The nanobody covered a mostly helical surface of an H-NS histone family protein from Desulfarculaceae, where a hydrophobic patch was bordered by polar and charged side chains. All structures and binding changes described here were predicted by computation, and none was observed in an experiment.

Target sequence: MARTSKWNEEDRKKLIKMVNDGVSEQEIRETLAYKKKAMTSVEFAQQLKMAMVESGKIKQAATGGKAKAKPTTYSVTAKGRLTVGDFGEKSGAKPGAKFTLEKPRGKSKAWRLVPVD

Starting nanobody: QVQLQESGGGLVQAGGSLRLSCAASGSTISRYVMGWYRQAPGKQRELVAVITRGVTNSADSVKGRFTISRDNAKNTVYLQMDSLRPEDTAVYYCNALKYGGELVVYWGQGTQVTVSS

Folding the sequences together gives this model.
């Protein structure tokens, strides 16, 4: 029984994913709250170290077998923010570019980012 | 996919200093969890230091002597090594962590650090 651990290996994977997505440390700490209390900065640093120790034993994995490539996903944080850290790289948008967020039209569920010029 | 290249290793006298560099290409380092590891002959690879956007942590064995930092403009992570001791002799590796359905660890080729008495 691992009840004494506030965060487990799956939580550390989520931590890594949020870093990769460009989520700020503060929002990661709030999103990975334990019993409704945000992770402290000391706890964050410790979980980061633990994630690194765990990963130091992993060879660069080949994605195996029959799995097909999945699109990159991004998760909404505890503050309700969606961070797309690679947006500029993927879209070609430059620093300072502005967008409006528009809700889905018709039968689509897709939200749209519309450039403002 | 990120590619990592370490440099800056060499021979140094005990008490001396050395700065290692880990240049990244293919992706920006700000989106990764980055670390330095070392492996002495006959020993397991061990974590030396870890960095994300602004959070760092170091191993107890090097605390106060080694400092990890980064330069986003150069897409490079550094390990400043001060007060070097013969027991710091090892091959030093940098790595980068990405989670996208499974954890992927990218490793550099390593750079030799030799500390003579």
């Amino acid at each position: 029984m691992a009840r004494t651990s506030k965060w487990n290996e799956e939580d550390r994977k989520k931590l890594i994913k949020m870093v990769n997505d460009g989520v700020s440390e503060q929002e990661i700490r709030e999103t990975l709250a334990y019993k409704k209390k945000a992770m402290t900065s000391v706890e964050f640093a410790q979980q980061l170290k633990m994630a690194m120790v765990e990963s130091g034993k992993i060879k660069q994995a080949a994605t195996g077998g029959k799995a097909k490539a999945k699109p990159t996903t991004y998760s909404v944080t505890a503050k309700g923010r969606l961070t797309v850290g690679d947006f500029g790289e993927k879209s070609g948008a430059k620093p300072g570019a502005k967008f409006t967020l528009e809700k889905p039209r018709g039968k689509s569920k897709a939200w749209r980012l519309v450039p403002v010029d | 996919q990120v590619q990592l290249q370490e440099s800056g290793g060499g021979l140094v006298q005990a008490g001396g200093s050395l700065r290692l560099s880990c240049a990244a290409s293919g992706s920006t380092i700000s989106r990764y969890v980055m670390g330095w590891y070392r492996q002495a002959p006959g020993k397991q690879r061990e974590l030396v230091a870890v960095i994300t956007r602004g959070v760092t942590n170091s191993a107890d064995s090097v605390k106060g002597r080694f400092t990890i930092s980064r330069d986003n403009a150069k897409n490079t992570v550094y390990l400043q090594m001060d007060s070097l001791r013969p027991e710091d002799t090892a091959v030093y590796y940098c790595n980068a962590l990405k989670y996208g359905g499974e954890l992927v660890v990218y490793w550099g080729q390593g750079t030799q650090v030799t500390v003579s008495s």

Numbering is sequential along each chain and follows no antibody scheme. At the start, the binder's Val33, Leu47, Val50 and Leu97 lay over a patch formed by target Ile16, Val19, Leu48 and Met52, while the CDR1 and CDR3 backbones hydrogen-bonded to target Asn20. This nanobody was the first working design, the reference against which each mutant was judged until it was replaced.

## Asn95→Thr

Swapping Asn95 in CDR3 for threonine was predicted to weaken binding severely. The asparagine had only grazed target Met52 and Ser55, and the mutant could not be placed reliably on the target. Such light contacts did not explain the loss, though a β-branched residue may have disturbed the base of the loop.

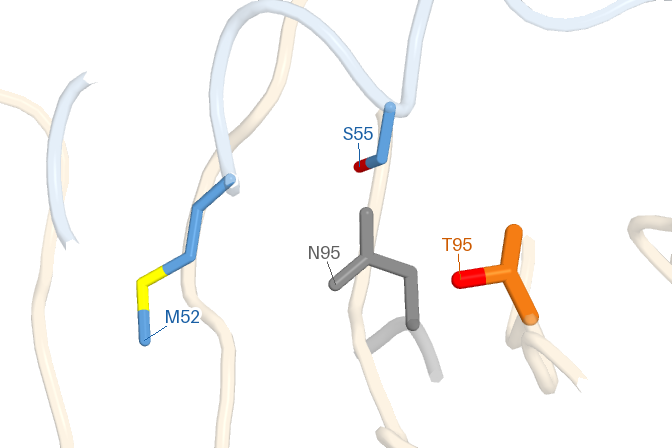
Binder Asn95→Thr beside target Met52 and Ser55, with the old side chain gray, the new one orange and the target's residues blue. These views use one predicted model apiece and draw its polar contacts as dashes; the description keeps to bonds found in a majority of the models.

## Gly35→Leu

Gly35→Leu, at the end of CDR1, gave a large predicted loss. The glycine had sat just within reach of target Met52, and no dependable binding geometry emerged with leucine. A bulky side chain may have crowded the space where the methionine rested.

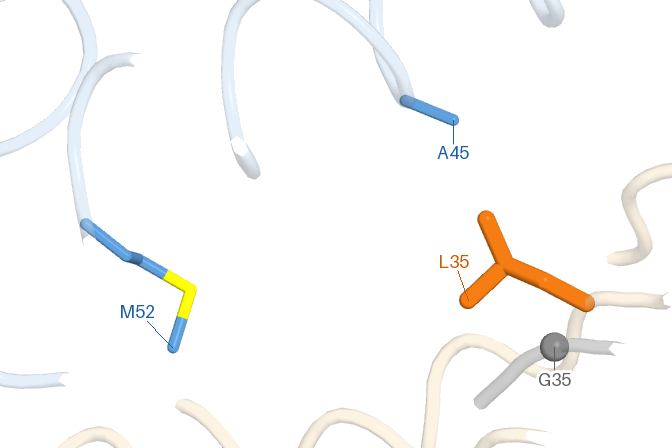
Binder Gly35→Leu with target Ala45 and Met52.

## Gly35→Thr

With threonine at the same position, predicted affinity also fell sharply. The glycine's faint contact with target Met52 again gave way to an uncertain complex. Since a smaller, more polar residue fared like leucine, the position probably had little room for a side chain.

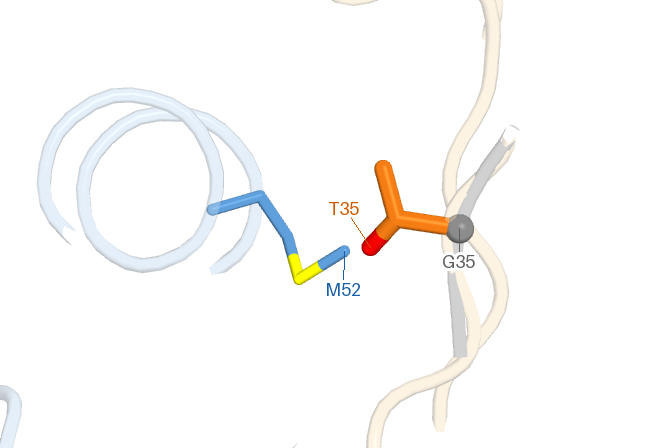
Binder Gly35→Thr, overlaid on the working design's pose, near target Met52.

## Ser30→Thr

The CDR1 swap Ser30→Thr was predicted to impair binding, and the starting nanobody remained the working design. Ser30 had made no lasting contact with the target, and the mutant's placement was unresolved, so the contacts left the cost of the extra methyl group unexplained.

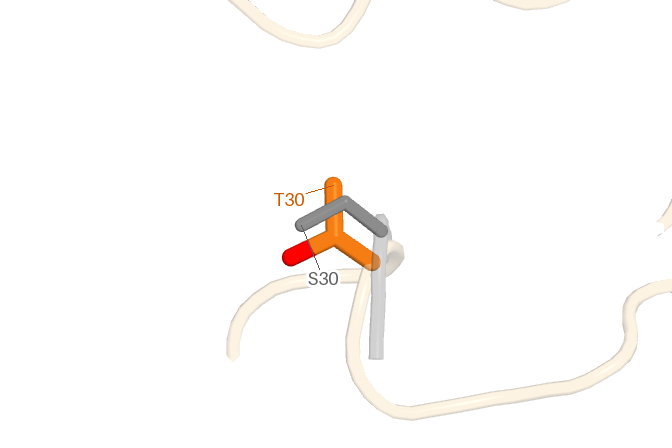
Binder Ser30→Thr, overlaid on the working design's pose, with no target residue close enough to draw.

## Arg53→Leu and Lys98→Phe

Combining Arg53→Leu in CDR2 with Lys98→Phe in CDR3 had a strongly negative predicted effect. Arg53 had hydrogen-bonded to the backbone of target Gly22, and Lys98 had rested against target Asn20. The mutant yielded no trustworthy complex. A leucine side chain cannot donate that hydrogen bond, and phenylalanine may have suited the polar rim poorly, but neither swap could be blamed individually.

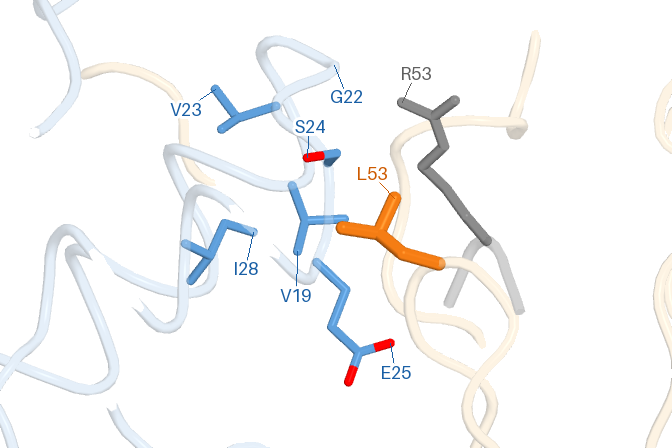
Binder Arg53→Leu, overlaid on the working design's pose, near target Val19, Gly22, Val23 and Glu25.

## Tyr32→Gly

Tyr32→Gly in CDR1 was predicted to strengthen binding, and this mutant became the working design. Both residues only brushed target Val19 and Asn20. Nearby, binder Arg31 lost its packing and a backbone hydrogen bond with target Asn20, and binder Val33 lost contact with target Leu48. The contacts therefore did not account for the gain. Removing a large ring that contributed little may have let the loop settle more comfortably.

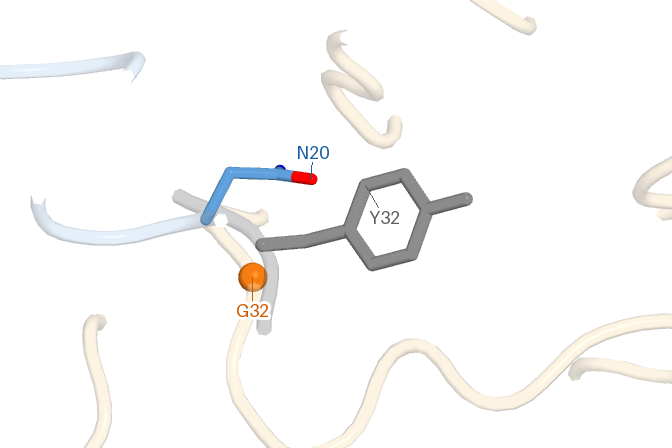
Binder Tyr32→Gly next to target Asn20.

## Val33→Tyr and Val55→Met

Predicted affinity fell steeply when Val33→Tyr in CDR1 was paired with Val55→Met in CDR2. Val33 had nestled among target Ile16, Val19 and Met52, while Val55 had met target Glu25 and Phe44. The mutant had no well-defined position on the target. Tyrosine was plausibly too large for the middle of the patch, although the methionine could have contributed.

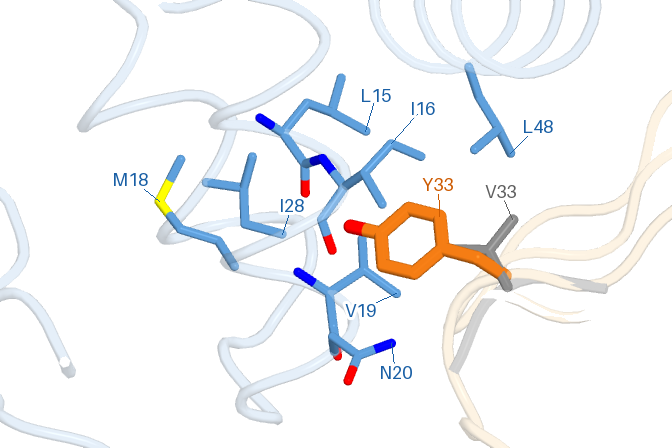
Binder Val33→Tyr, overlaid on the working design's pose, among target residues including Ile16, Val19, Asn20 and Leu48.

## Thr28→His

Thr28→His in CDR1 left predicted binding essentially unchanged and was not kept. Threonine had hydrogen-bonded to target Glu89, which histidine only skimmed. The binder's CDR2 also lost hydrogen bonds to the backbones of target Gly22 and Ala45, along with packing against target Phe44. These peripheral contacts were apparently either dispensable or offset in some less visible way.

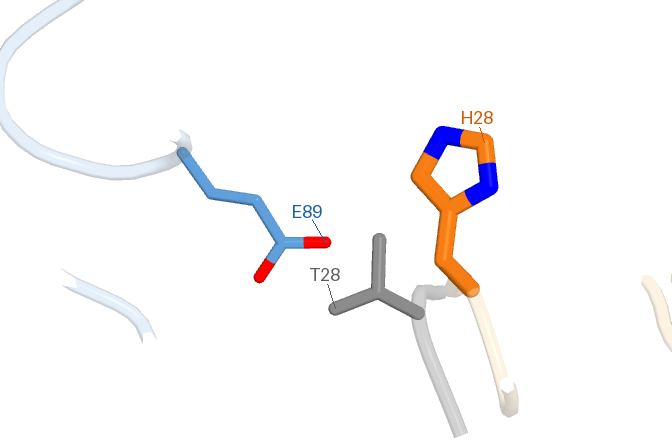
Binder Thr28→His beside target Glu89.

## Val33→Asn

On its own, Val33→Asn was predicted to impair binding greatly. Valine's contacts with target Ile16, Val19 and Met52 gave way to a complex that could not be modelled with confidence. Asparagine is close to valine in size, so the likely problem was burying a polar amide against hydrophobic side chains that offered it little hydrogen bonding.

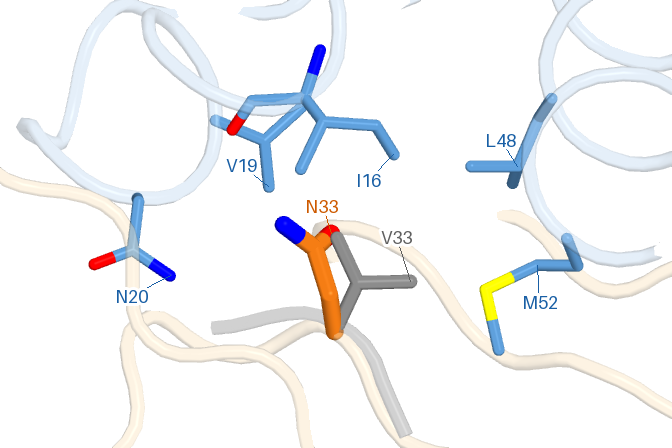
Binder Val33→Asn, overlaid on the working design's pose, with target Ile16, Val19, Asn20, Leu48 and Met52.

## Leu97→Gly

A large predicted loss followed Leu97→Gly in CDR3. Leucine had lain against target Ile16, Met52 and Ser55, with its backbone hydrogen-bonded to target Asn20, whereas the mutant found no reliable orientation. Removing the side chain probably left a gap in the hydrophobic core of the interface and may also have loosened the loop.

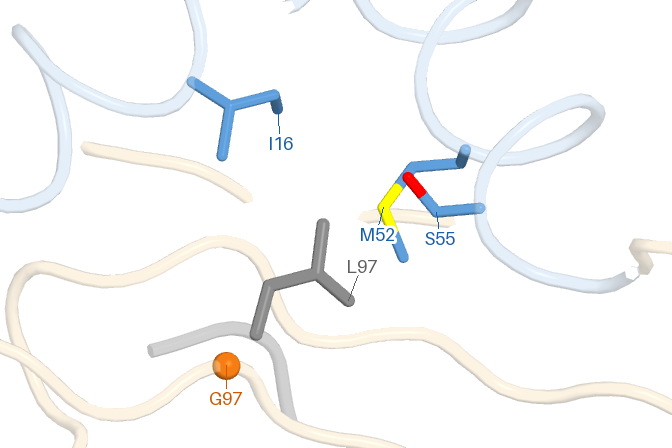
Binder Leu97→Gly, overlaid on the working design's pose, facing target Ile16, Met52 and Ser55.

## Thr52→Ala

Thr52→Ala in CDR2 was predicted to improve binding, and it joined Gly32 in the working design. Alanine kept threonine's contacts with target Val19 and Leu48. In addition, binder Val33 regained target Leu48, and the backbone of binder Ser58 formed a hydrogen bond to target Lys49. A smaller side chain without a hydroxyl may have allowed a closer fit to the hydrophobic patch.

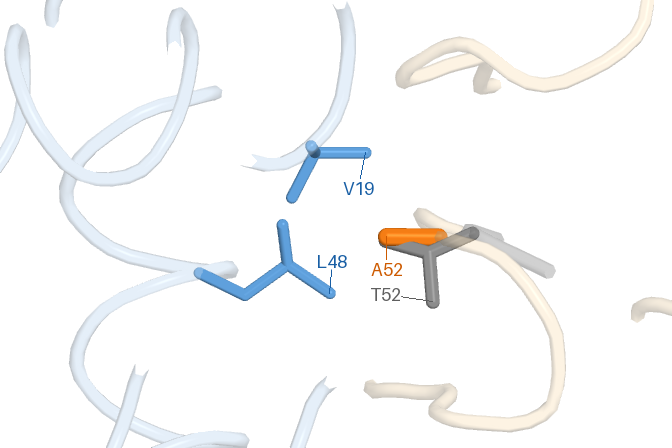
Binder Thr52→Ala against target Val19 and Leu48.

## Asn57→Asp and Leu97→Phe

Together, Asn57→Asp in CDR2 and Leu97→Phe in CDR3 had a neutral predicted effect, and neither was carried forward. Asn57 had hydrogen-bonded to the backbone of target Ala45 and leaned on target Lys49, but aspartate scarcely reached either. Phe97 preserved leucine's contacts with target Ile16, Met52 and Ser55 and restored a backbone hydrogen bond to target Asn20 that the working design had lost.

Elsewhere, the binder's backbone gained hydrogen bonds to target Asn20, Lys70 and Thr72, while its Arg53 let go of target Val23 and its Val55 left target Glu25 and Ala45. Gains around CDR3 may have balanced losses around CDR2.

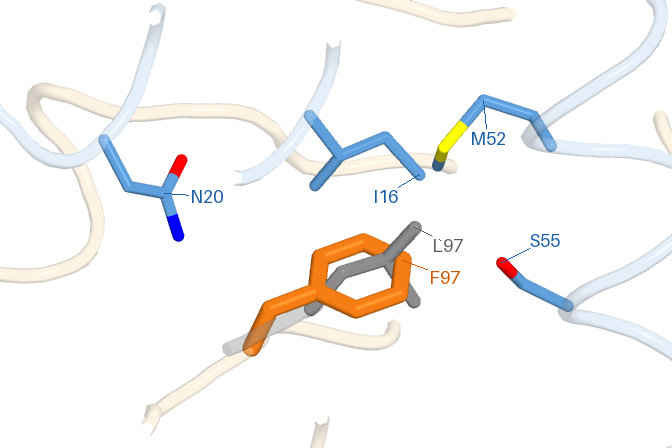
Binder Leu97→Phe with target Ile16, Asn20, Met52 and Ser55.

## Tyr99→Glu and Gly100→Leu

Predicted affinity held roughly steady with the CDR3 pair Tyr99→Glu and Gly100→Leu, so the working design stayed as it was. Like tyrosine, glutamate lay along target Lys13 and Lys17, and its backbone gained a hydrogen bond to target Asn20. Despite the opposite charges, no salt bridge appeared. Leu100 lost the glycine's glancing contacts with target Lys17 and Thr73, while binder Arg53 and Val105 picked up contacts with target Val19 and Ser55, respectively. This stretch of the loop seemed fairly tolerant.

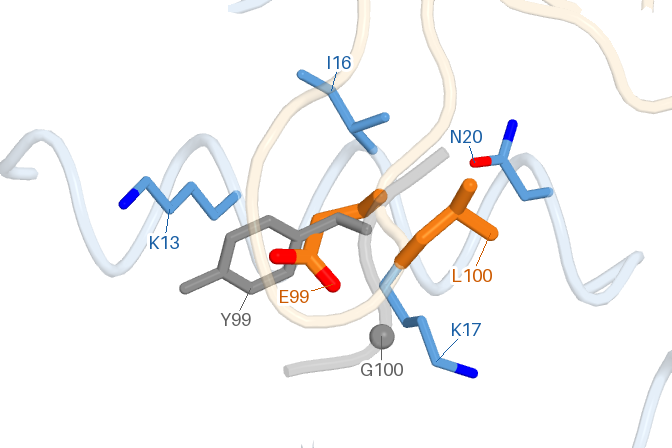
Binder Tyr99→Glu and Gly100→Leu near target Lys13, Ile16, Lys17 and Asn20.

## Gly32→His

The swap Gly32→His in CDR1 was predicted to weaken binding substantially. Glycine had lightly touched target Val19 and Asn20, histidine grazed only Asn20, and binder Arg53 lost its hydrogen bond to the backbone of target Val23. These changes were modest for so large an effect. Taken with the earlier tyrosine, the result suggested that a rigid aromatic ring fitted poorly here.

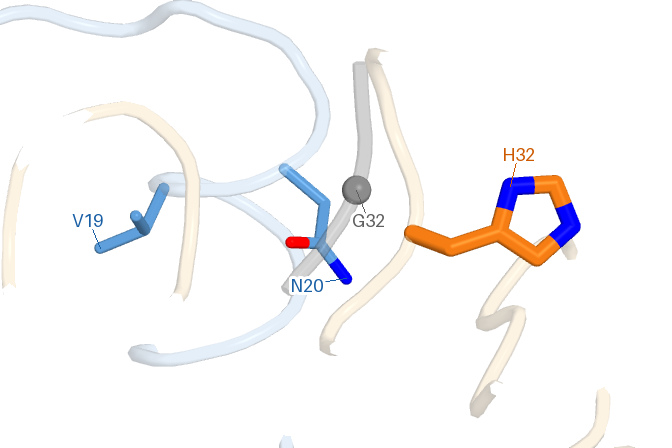
Binder Gly32→His beside target Val19 and Asn20.

## Gly32→Arg and Gly101→Asp

Gly32→Arg in CDR1 with Gly101→Asp in CDR3 produced a predicted gain, and both entered the working design. Each glycine had made only marginal contact. Arg32 now hydrogen-bonded to target Asn20, and Asp101 rested against target Lys70 in a salt bridge. Binder Tyr99 also reached target Ile16, and binder Val104 reached target Ala61. Flexible arginine may have found a polar partner where the rings could not, but the gain belonged to the pair and could not be assigned to either swap.

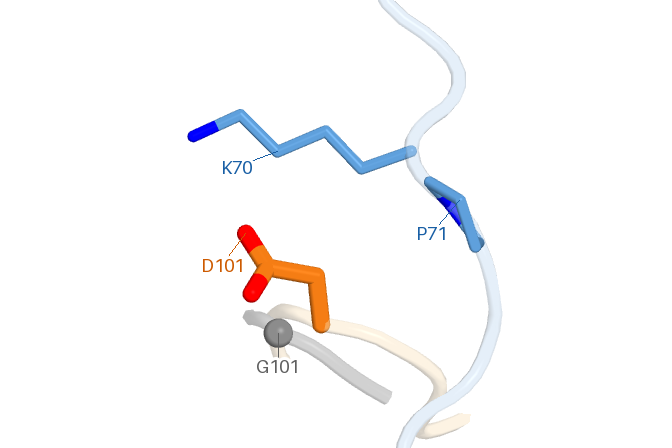
Binder Gly101→Asp with target Lys70 and Pro71.

## Asp101→Ile

Asp101→Ile in CDR3 made no appreciable difference to predicted binding, so aspartate was retained. Isoleucine gave up the salt bridge but stayed against target Lys70 and extended to target Pro71. The charge pair thus appeared replaceable, perhaps because nonpolar contact with the lysine chain and proline ring compensated for it.

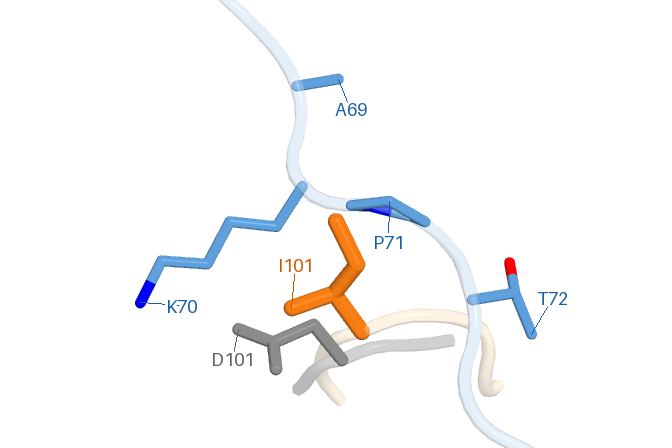
Binder Asp101→Ile alongside target Ala69, Lys70, Pro71 and Thr72.

## The final design and what the target favored

The best design overall carried Tyr32→Arg (by way of glycine), Thr52→Ala and Gly101→Asp. Its predicted gain over the starting nanobody was large, although confidence in the modelled interface was only moderate.

Final nanobody: QVQLQESGGGLVQAGGSLRLSCAASGSTISRRVMGWYRQAPGKQRELVAVIARGVTNSADSVKGRFTISRDNAKNTVYLQMDSLRPEDTAVYYCNALKYGDELVVYWGQGTQVTVSS

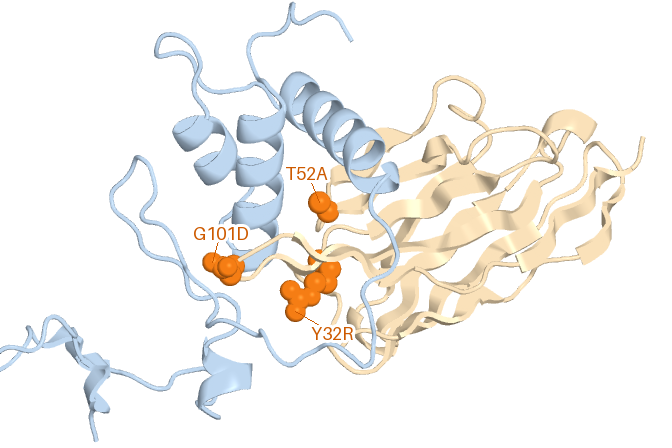
The whole final complex, with the target pale blue, the binder pale orange and the side chains that differ from the start shown as orange spheres.

The predictions favored a closely fitted hydrophobic surface over target Ile16, Val19, Leu48 and Met52. On the binder, that meant a compact nonpolar residue at 33, a substantial hydrophobic one at 97, alanine in preference to threonine at 52, and glycine at 35. The binder's Tyr37, Leu47, Val50 and Trp107 extended this surface, though they were never varied.

Around the core, the favored design made polar contacts. Binder Arg31, Arg32 and the CDR3 backbone engaged target Asn20, and binder Arg53 hydrogen-bonded to the backbone of target Gly22 and Val23. The edges were more permissive: binder position 101 accepted aspartate or isoleucine against target Lys70, and the swaps at 28, 99 and 100 changed predicted binding little.

The predictions argued against adding a side chain at binder position 35, making 33 polar, stripping 97 to glycine or placing an aromatic ring at 32. They also disfavored the pairs Tyr33 with Met55 and Leu53 with Phe98, and they favored keeping Asn95 and Ser30 over threonine, even though those residues had little or no contact with the target.